A phenylalanine in a loop, with a proline right after it, was the landmark of this site on the target, the ABM domain-containing protein from Silvanigrellaceae. The binder was a 67-residue minibinder. Structures and outcomes alike were computed, not measured: the effect of each swap was inferred from how a structure prediction model judged the interface.

Target sequence: MTNNTVLSDIYNVAKPGKEILAVFAKVKVIPGNEQFFKEEMAKIVPLTLNEEGAYCYILHESLDDKSEFTLYEQWESEEHLQAHLSSAHMNQFFHAVKDIMQTGFPEIKTYKNII
Starting binder sequence: MSDEELLEFLKEQLKRASKAEFPLIFGVIVDDAGADLDYLEKVAEESDDPQIKRIAKFVKRYKKNNQ

This is the structural model for those sequences.
């Protein structure tokens, strides 16, 4: 029972039918900064997964362009997402990476699940 | 810049940025400006401009989360 709960937490994705706020955050880094970006992301992932209302927080790198990343997230509510985006670790993260992003800012889109 | 100028700048960013983008931009802007967050909140709360008053809520949240 207990170890299965821990494994579930590693794959903490909302069950089918649960209403969640889904987020896709796309980042293009200036070429050459990919490893630095991944290292900074690695610092915030465990902190984010400990936040109230965080269900999923997974960084993906593009198979077509090594400078492109997409973060897939699931949150309990808009309020939880806003608390996350206002958190100390996100502020520190954005300070660290804002100058190595090609557009200066990630492209963040929010969705609700319908299936 | 003055606190009033900073609040006008943040108001402009609030219009441009998506709801998800603004908290990230807000934190960097107030940090780089070296803003006195208590005073900034007071000036924003006392404004007659509803958009500036909304910024007071962001200041309050930022203080709570970044103590």
């Amino acid at each position: 029972m207990t170890n299965n709960t821990v494994l579930s937490d590693i794959y903490n994705v909302a069950k089918p039918g649960k209403e969640i706020l889904a987020v896709f955050a796309k980042v293009k880094v200036i070429p050459g900064n990919e490893q630095f970006f991944k290292e900074e992301m690695a610092k915030i992932v465990p902190l984010t997964l400990n936040e109230e209302g965080a269900y999923c927080y997974i960084l993906h790198e593009s198979l077509d362009d090594k400078s492109e990343f997409t973060l897939y997230e699931q949150w309990e509510s808009e309020e939880h997402l806003q608390a996350h985006l206002s958190s100390a670790h996100m502020n520190q993260f954005f300070h660290a990476v804002k100058d190595i992003m090609q557009t200066g800012f990630p492209e963040i889109k929010t969705y609700k699940n319908i299936i | 810049m003055s606190d009033e100028e900073l609040l006008e700048f943040l108001k402009e960013q609030l219009k441009r940025a998506s709801k998800a983008e603004f908290p990230l931009i807000f934190g960097v802007i107030v940090d780089d400006a070296g803003a006195d967050l208590d005073y900034l909140e007071k000036v924003a709360e006392e404004s007659d401009d509803p958009q500036i008053k909304r910024i007071a809520k962001f200041v309050k949240r930022y203080k709570k989360n970044n103590q």

The landmark was the target's Phe105, followed by Pro106. Around it lay helical residues, from Glu78 to Leu85 and from Met90 to Lys98. The binder met this surface with two helices. On helix 2, Glu21, Leu24 and Ile25 lay against Phe105, Pro23 touched Leu85, and Asp31 hydrogen-bonded to the target's Asn91 and His95. On helix 4, Tyr62 bonded to Asn91, while Arg61, Asn65 and Asn66 covered the stretch from Ser86 to Ala88.

The first design carried two swaps, Ala17His in the loop before helix 2 and Glu21Gln on that helix. In this variant, the predicted bond with the target was stronger than in the starting design, and it became the working design. Ala17 had made no steady contact; His17 rested against the target's Phe105. Gln21 kept the contact with Phe105 that Glu21 had made, now without a charge. Leu24 traded Met90 and Phe105 for Pro106. An added aromatic ring beside Phe105 may have helped, but the two swaps were not separated.

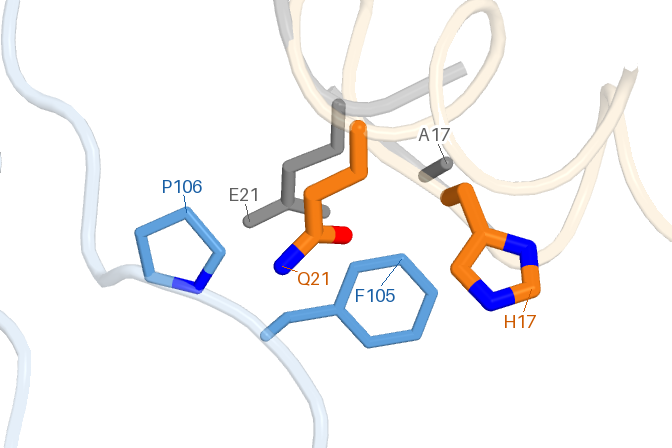
Close-up of Glu21Gln and Ala17His, with the old side chains gray, the new ones orange and the target's Phe105 and Pro106 blue. These views use one predicted model apiece and draw its polar contacts as dashes; the text goes by what most predictions agree on, which may be fewer bonds.

The next design changed one residue of helix 2, Pro23Ala. The binder with this swap was predicted to outbind the working design by a wide margin, and it took over that role. Both side chains touched the target's Leu85, so the direct contact hardly explained the gain. Nearby, Lys19 gave up a backbone hydrogen bond to Gln82 but formed a salt bridge with Glu78. Proline fits poorly inside a helix and alanine fits well, so a better-formed helix was the likely reason.

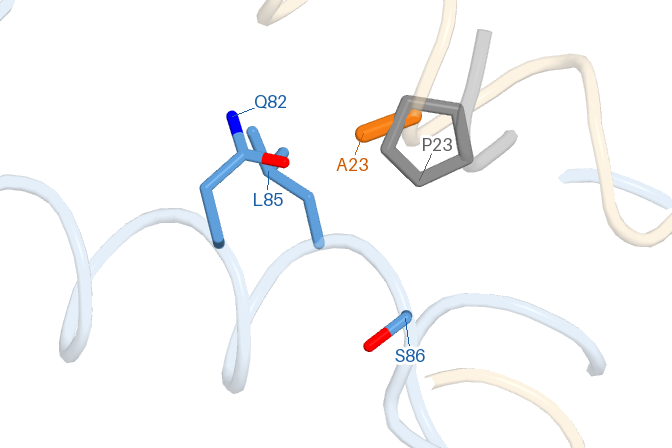
Close-up of Pro23Ala beside the target's Gln82, Leu85 and Ser86.

Two polar positions of helix 2 changed together in Lys19Asn and Asp31Thr. With them, the association of the binder with the target was predicted to deteriorate badly, and the working design stayed. Asn19 lost the salt bridge with the target's Glu78 and only grazed Gln82. Thr31 still lay against His95 but no longer hydrogen-bonded to Asn91 or His95. The loss of both charged side chains probably mattered, though the pair could not be divided.

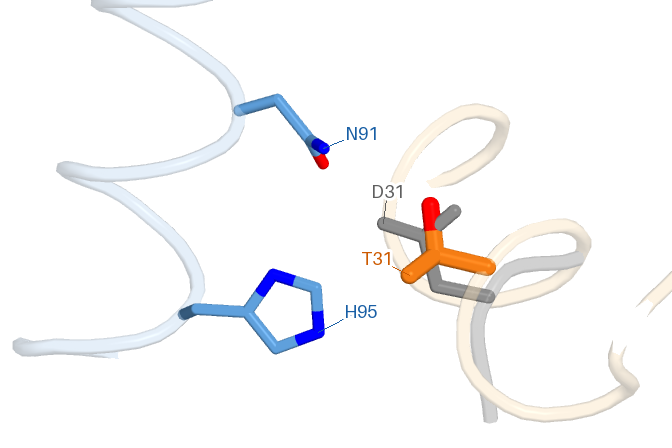
Close-up of Asp31Thr beside the target's Asn91 and His95.

Ser18Ala, in the loop before helix 2, was paired with Arg61Asp on helix 4. In this variant, the predicted bond with the target was weaker than in the working design, which was kept. Residue 18 made only slight contact with the target's Ile108 before and after. Arg61 had hydrogen-bonded to Gln82 and packed against it and Ser86; Asp61 only skimmed both. An acid near the target's Glu78 and Glu79 was probably unwelcome, since like charges repel.

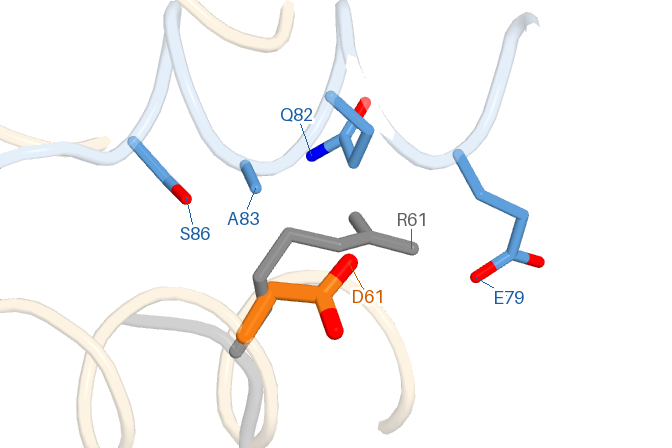
Close-up of Arg61Asp beside the target's Glu79, Gln82, Ala83 and Ser86.

Ile25Met on helix 2 came with Phe58Trp on helix 4. The binder with these swaps was predicted to underperform the working design, so neither was carried forward. Ile25 had packed against the target's Phe94, which Met25 hardly met. Residue 58 stayed at the margin, near Gln82, in either form. Asn65 also lost its hydrogen bond to Ser86. The contacts did not show which swap did the harm.

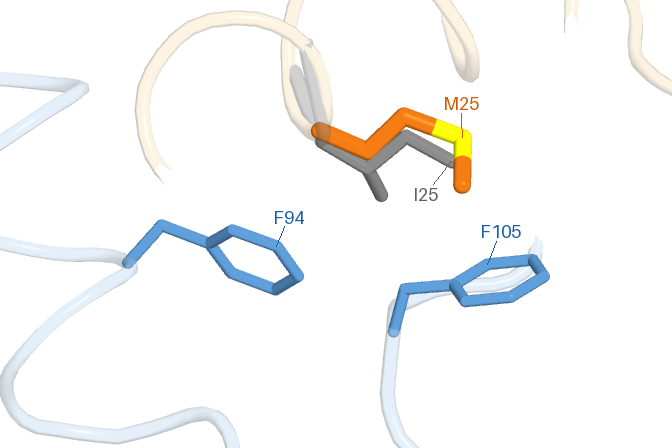
Close-up of Ile25Met beside the target's Phe94 and Phe105.

Ile25Val was then combined with Asn65Ile on helix 4. With this pair, the association with the target was predicted to deteriorate badly, and the working design stood. Val25 still packed against the target's Phe94. Ile65 gave up the hydrogen bond to Ser86 and lay instead against Ala83, Ser86 and Ser87, while Asn66 gained a bond to the backbone of Ala88. A greasy side chain facing two serines was a plausible weakness, but the contacts did not account for so large a drop.

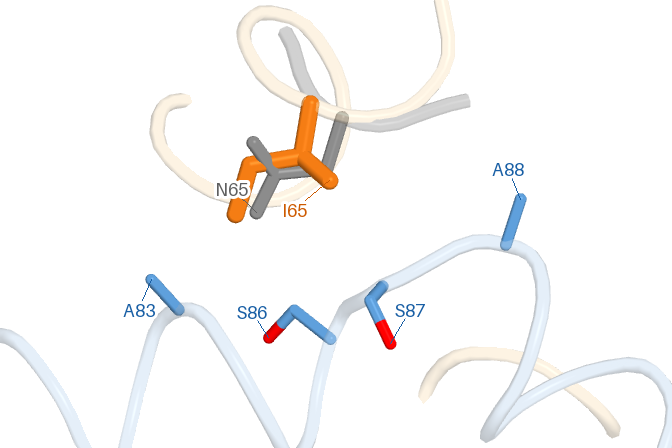
Close-up of Asn65Ile beside the target's Ala83, Ser86, Ser87 and Ala88.

Lys19Leu on helix 2 and Phe58Leu on helix 4 made the next design. In this variant, the predicted bond with the target was weaker than in the working design, which remained in place. Leu19 lost the salt bridge with the target's Glu78 and kept only a faint touch on Gln82. Leu58 stayed peripheral, and Asn65 lost its bond to Ser86. An uncharged side chain could not replace lysine's attraction to Glu78, a likely part of the loss.

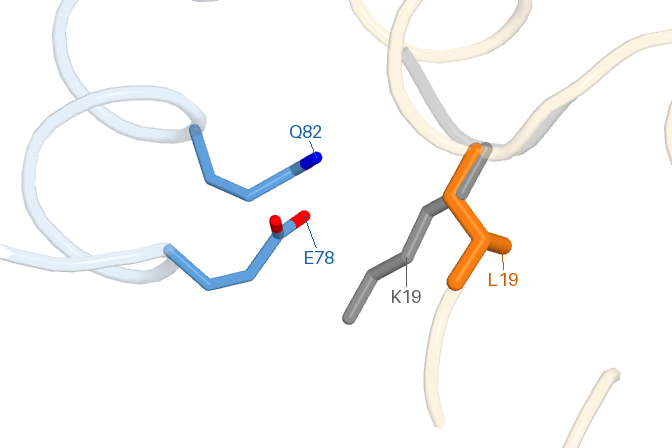
Close-up of Lys19Leu beside the target's Glu78 and Gln82.

Ile25Gly removed a whole side chain from the middle of helix 2. The binder with this swap was predicted to roughly match the working design, which was not replaced. Ile25 had packed against the target's Phe94; Gly25 left only light contact with Phe94 and Phe105, and Gln21 drew away from Phe105. The isoleucine side chain therefore seemed to contribute little here.

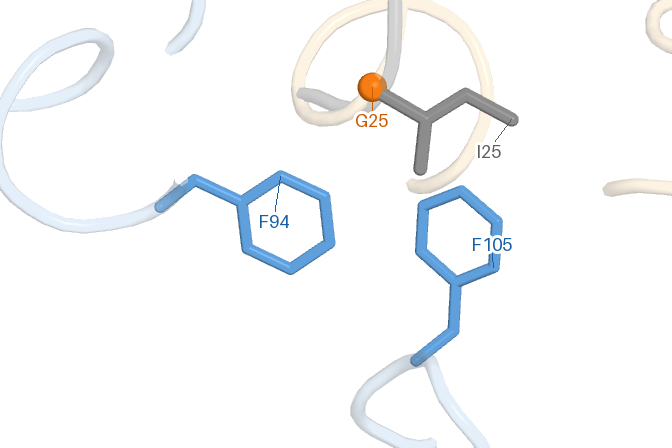
Close-up of Ile25Gly beside the target's Phe94 and Phe105.

Leu24Trp put a large aromatic side chain at the center of helix 2. With this swap, the association with the target was predicted to deteriorate badly, and the working design was retained. Leu24 had packed against the target's Leu85, Phe94 and Pro106. Trp24 reached more residues, among them Phe93, Met101, Phe105 and Ile108, but lost Leu85, and Lys19 lost its salt bridge with Glu78. Tryptophan was probably too bulky for the space that leucine had filled.

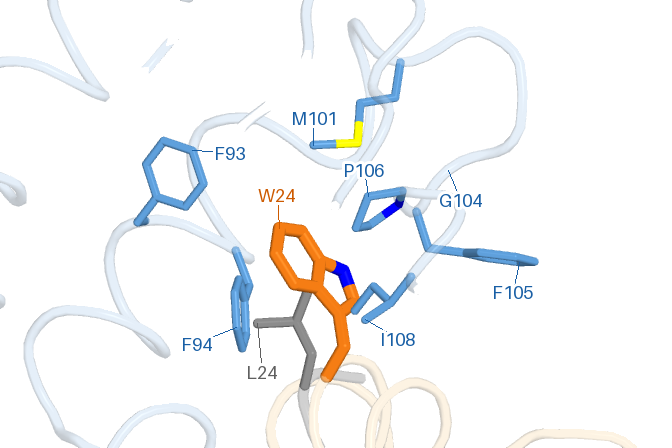
Close-up of Leu24Trp beside the target's Phe93, Phe94, Met101, Gly104, Phe105, Pro106 and Ile108.

Helix 4 changed alone in Arg61Leu. In this variant, the predicted bond with the target was about as strong as in the working design, and the arginine stayed. Leu61 lost the hydrogen bond to the target's Gln82 but still packed against Gln82 and Ser86, and it added Ala83. Packing by the leucine may have made up for the lost polar contact.

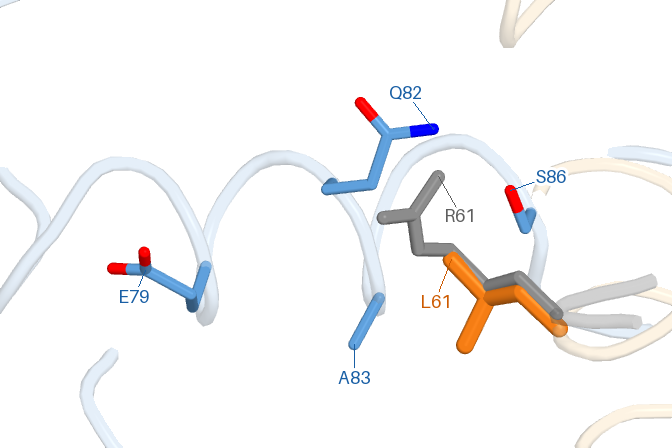
Close-up of Arg61Leu beside the target's Glu79, Gln82, Ala83 and Ser86.

Asn65Ile was next tried by itself. The binder with this swap was predicted to underperform the working design, and Asn65 was kept. Ile65 again exchanged the hydrogen bond to the target's Ser86 for packing against Ala83, Ser86 and Ser87. Asp31 lost its packing on His95, and Asn66 its packing on Ala88. Isoleucine cannot hydrogen-bond through its side chain, which probably suited this serine-lined spot poorly.

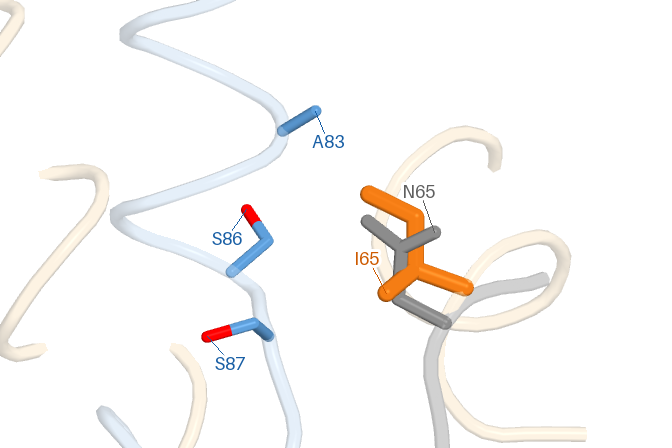
Close-up of Asn65Ile beside the target's Ala83, Ser86 and Ser87.

Asp32Asn on helix 2 was joined with Tyr62Val on helix 4. With both swaps, the association with the target was predicted to deteriorate badly, and neither was adopted. Asp32 had only brushed the target's His95, whereas Tyr62 had packed against Asn91 and hydrogen-bonded to it. The model no longer placed the binder with confidence, so no new contacts could be read. The loss of the tyrosine's ring was a likely cause, but the swaps came together.

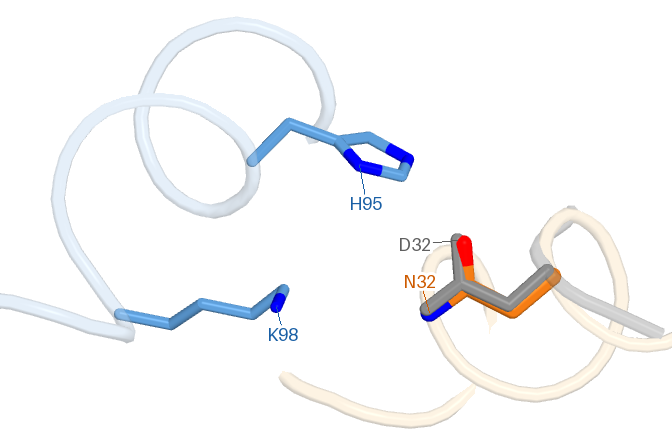
Close-up of Asp32Asn, laid onto the earlier design's pose, beside the target's His95 and Lys98.

Gly27Ala added a single methyl group on helix 2. In this variant, the predicted bond with the target was far weaker than in the working design, which was kept. Gly27 had made only light contact with the target's Asn91 and His95. With alanine, the model again gave no trustworthy placement. There was perhaps no room for even a small side chain where the helix ran so close to the target.

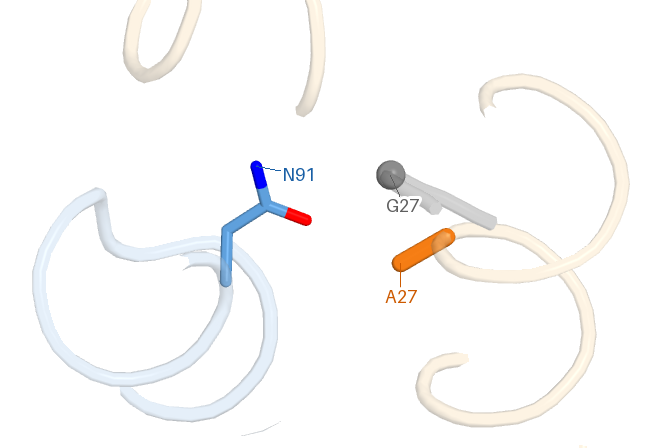
Close-up of Gly27Ala beside the target's Asn91.

Two helix 4 swaps followed, Tyr62Phe and Asn65Gln. The binder with this pair was predicted to outbind the working design, and it became the new one. Phe62 kept its packing against the target's Asn91 but lost the hydrogen bond. Gln65 gave up the bond to Ser86 and packed against Ala83 and Ser86. Glutamine's longer chain, still polar, may have covered this spot better, though the gain belonged to the pair.

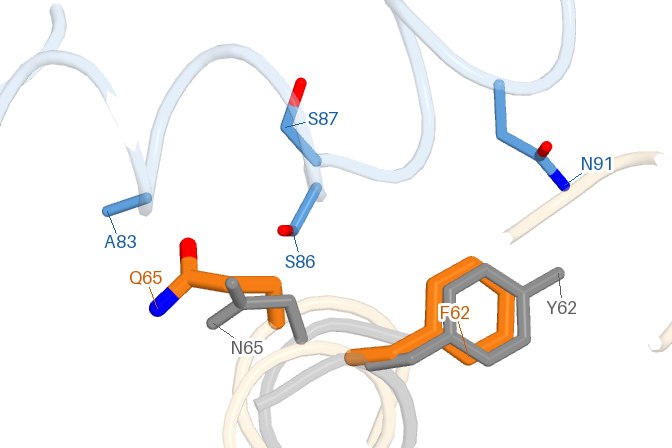
Close-up of Asn65Gln and Tyr62Phe beside the target's Ala83, Ser86, Ser87 and Asn91.

Ala20Pro, near the start of helix 2, was paired with Val59Ile on helix 4. With these swaps, the association with the target was predicted to hold at about the same level, and the working design did not change. Pro20 packed against the target's Ile108 as Ala20 had, and residue 59 made no steady contact in either form. The unchanged contacts agreed with the flat result.

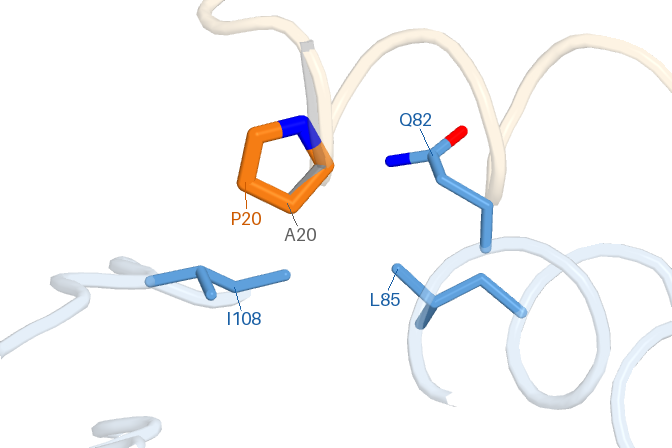
Close-up of Ala20Pro beside the target's Gln82, Leu85 and Ile108.

Leu14Phe on helix 1 came with a return of Ile25Gly. In this variant, the predicted bond with the target was about as strong as in the working design, which again stayed. Residue 14 made no steady contact before or after. Gly25 barely reached the target's Phe94 and Phe105. Leu24 exchanged Met90 for Leu85, and Gln65 gained a hydrogen bond to the backbone of Ala83, which may have offset the lost packing.

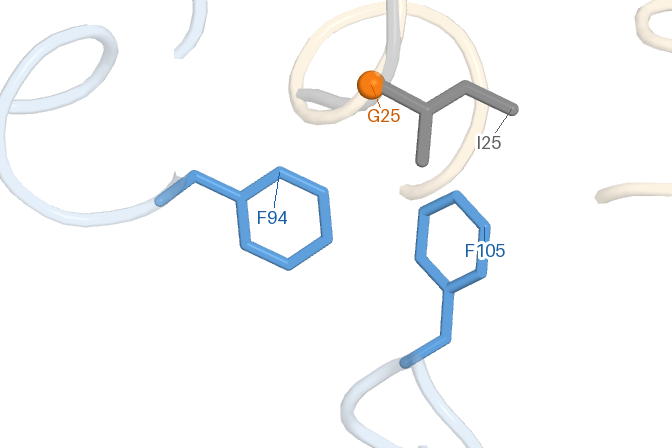
Close-up of Ile25Gly beside the target's Phe94 and Phe105.

The best design overall was therefore the one with Ala17His, Glu21Gln, Pro23Ala, Tyr62Phe and Asn65Gln, predicted to bind far better than the starting design.

Final binder sequence: MSDEELLEFLKEQLKRHSKAQFALIFGVIVDDAGADLDYLEKVAEESDDPQIKRIAKFVKRFKKQNQ

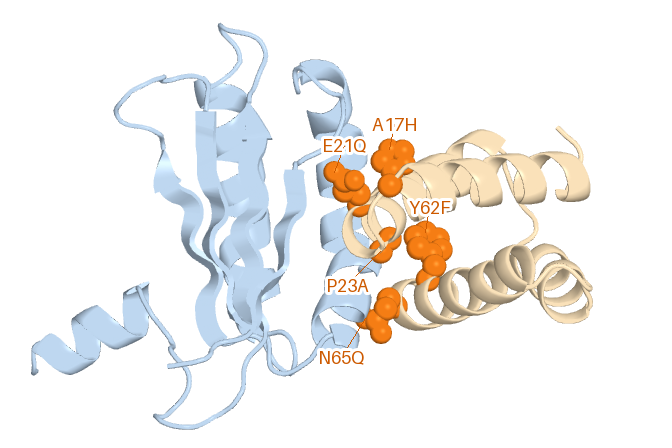
The whole final complex, with the target pale blue, the binder pale orange and the side chains that differ from the start shown as orange spheres.

For this target, the predictions favored a helix 2 that lay close and kept its shape. Position 23 wanted alanine rather than proline, the clearest single gain. Position 24 wanted leucine, set among Met90, Phe94 and Pro106, and not tryptophan. Position 27 wanted glycine, as even alanine was costly. Position 25 tolerated glycine, so its side chain seemed dispensable, although methionine and valine appeared in weaker pairs.

The polar rim counted too. Lysine at 19, facing Glu78, was favored over asparagine and leucine, and aspartate at 31, facing Asn91 and His95, over threonine, though all of these were tested only in pairs. Histidine at 17 and glutamine at 21, near Phe105, were favored together.

On helix 4, position 62 seemed to want an aromatic ring against Asn91, with or without the hydroxyl. Position 65 favored a polar side chain, and isoleucine did harm there even alone. Position 61 accepted arginine or leucine, while aspartate, near Glu78 and Glu79, looked best avoided.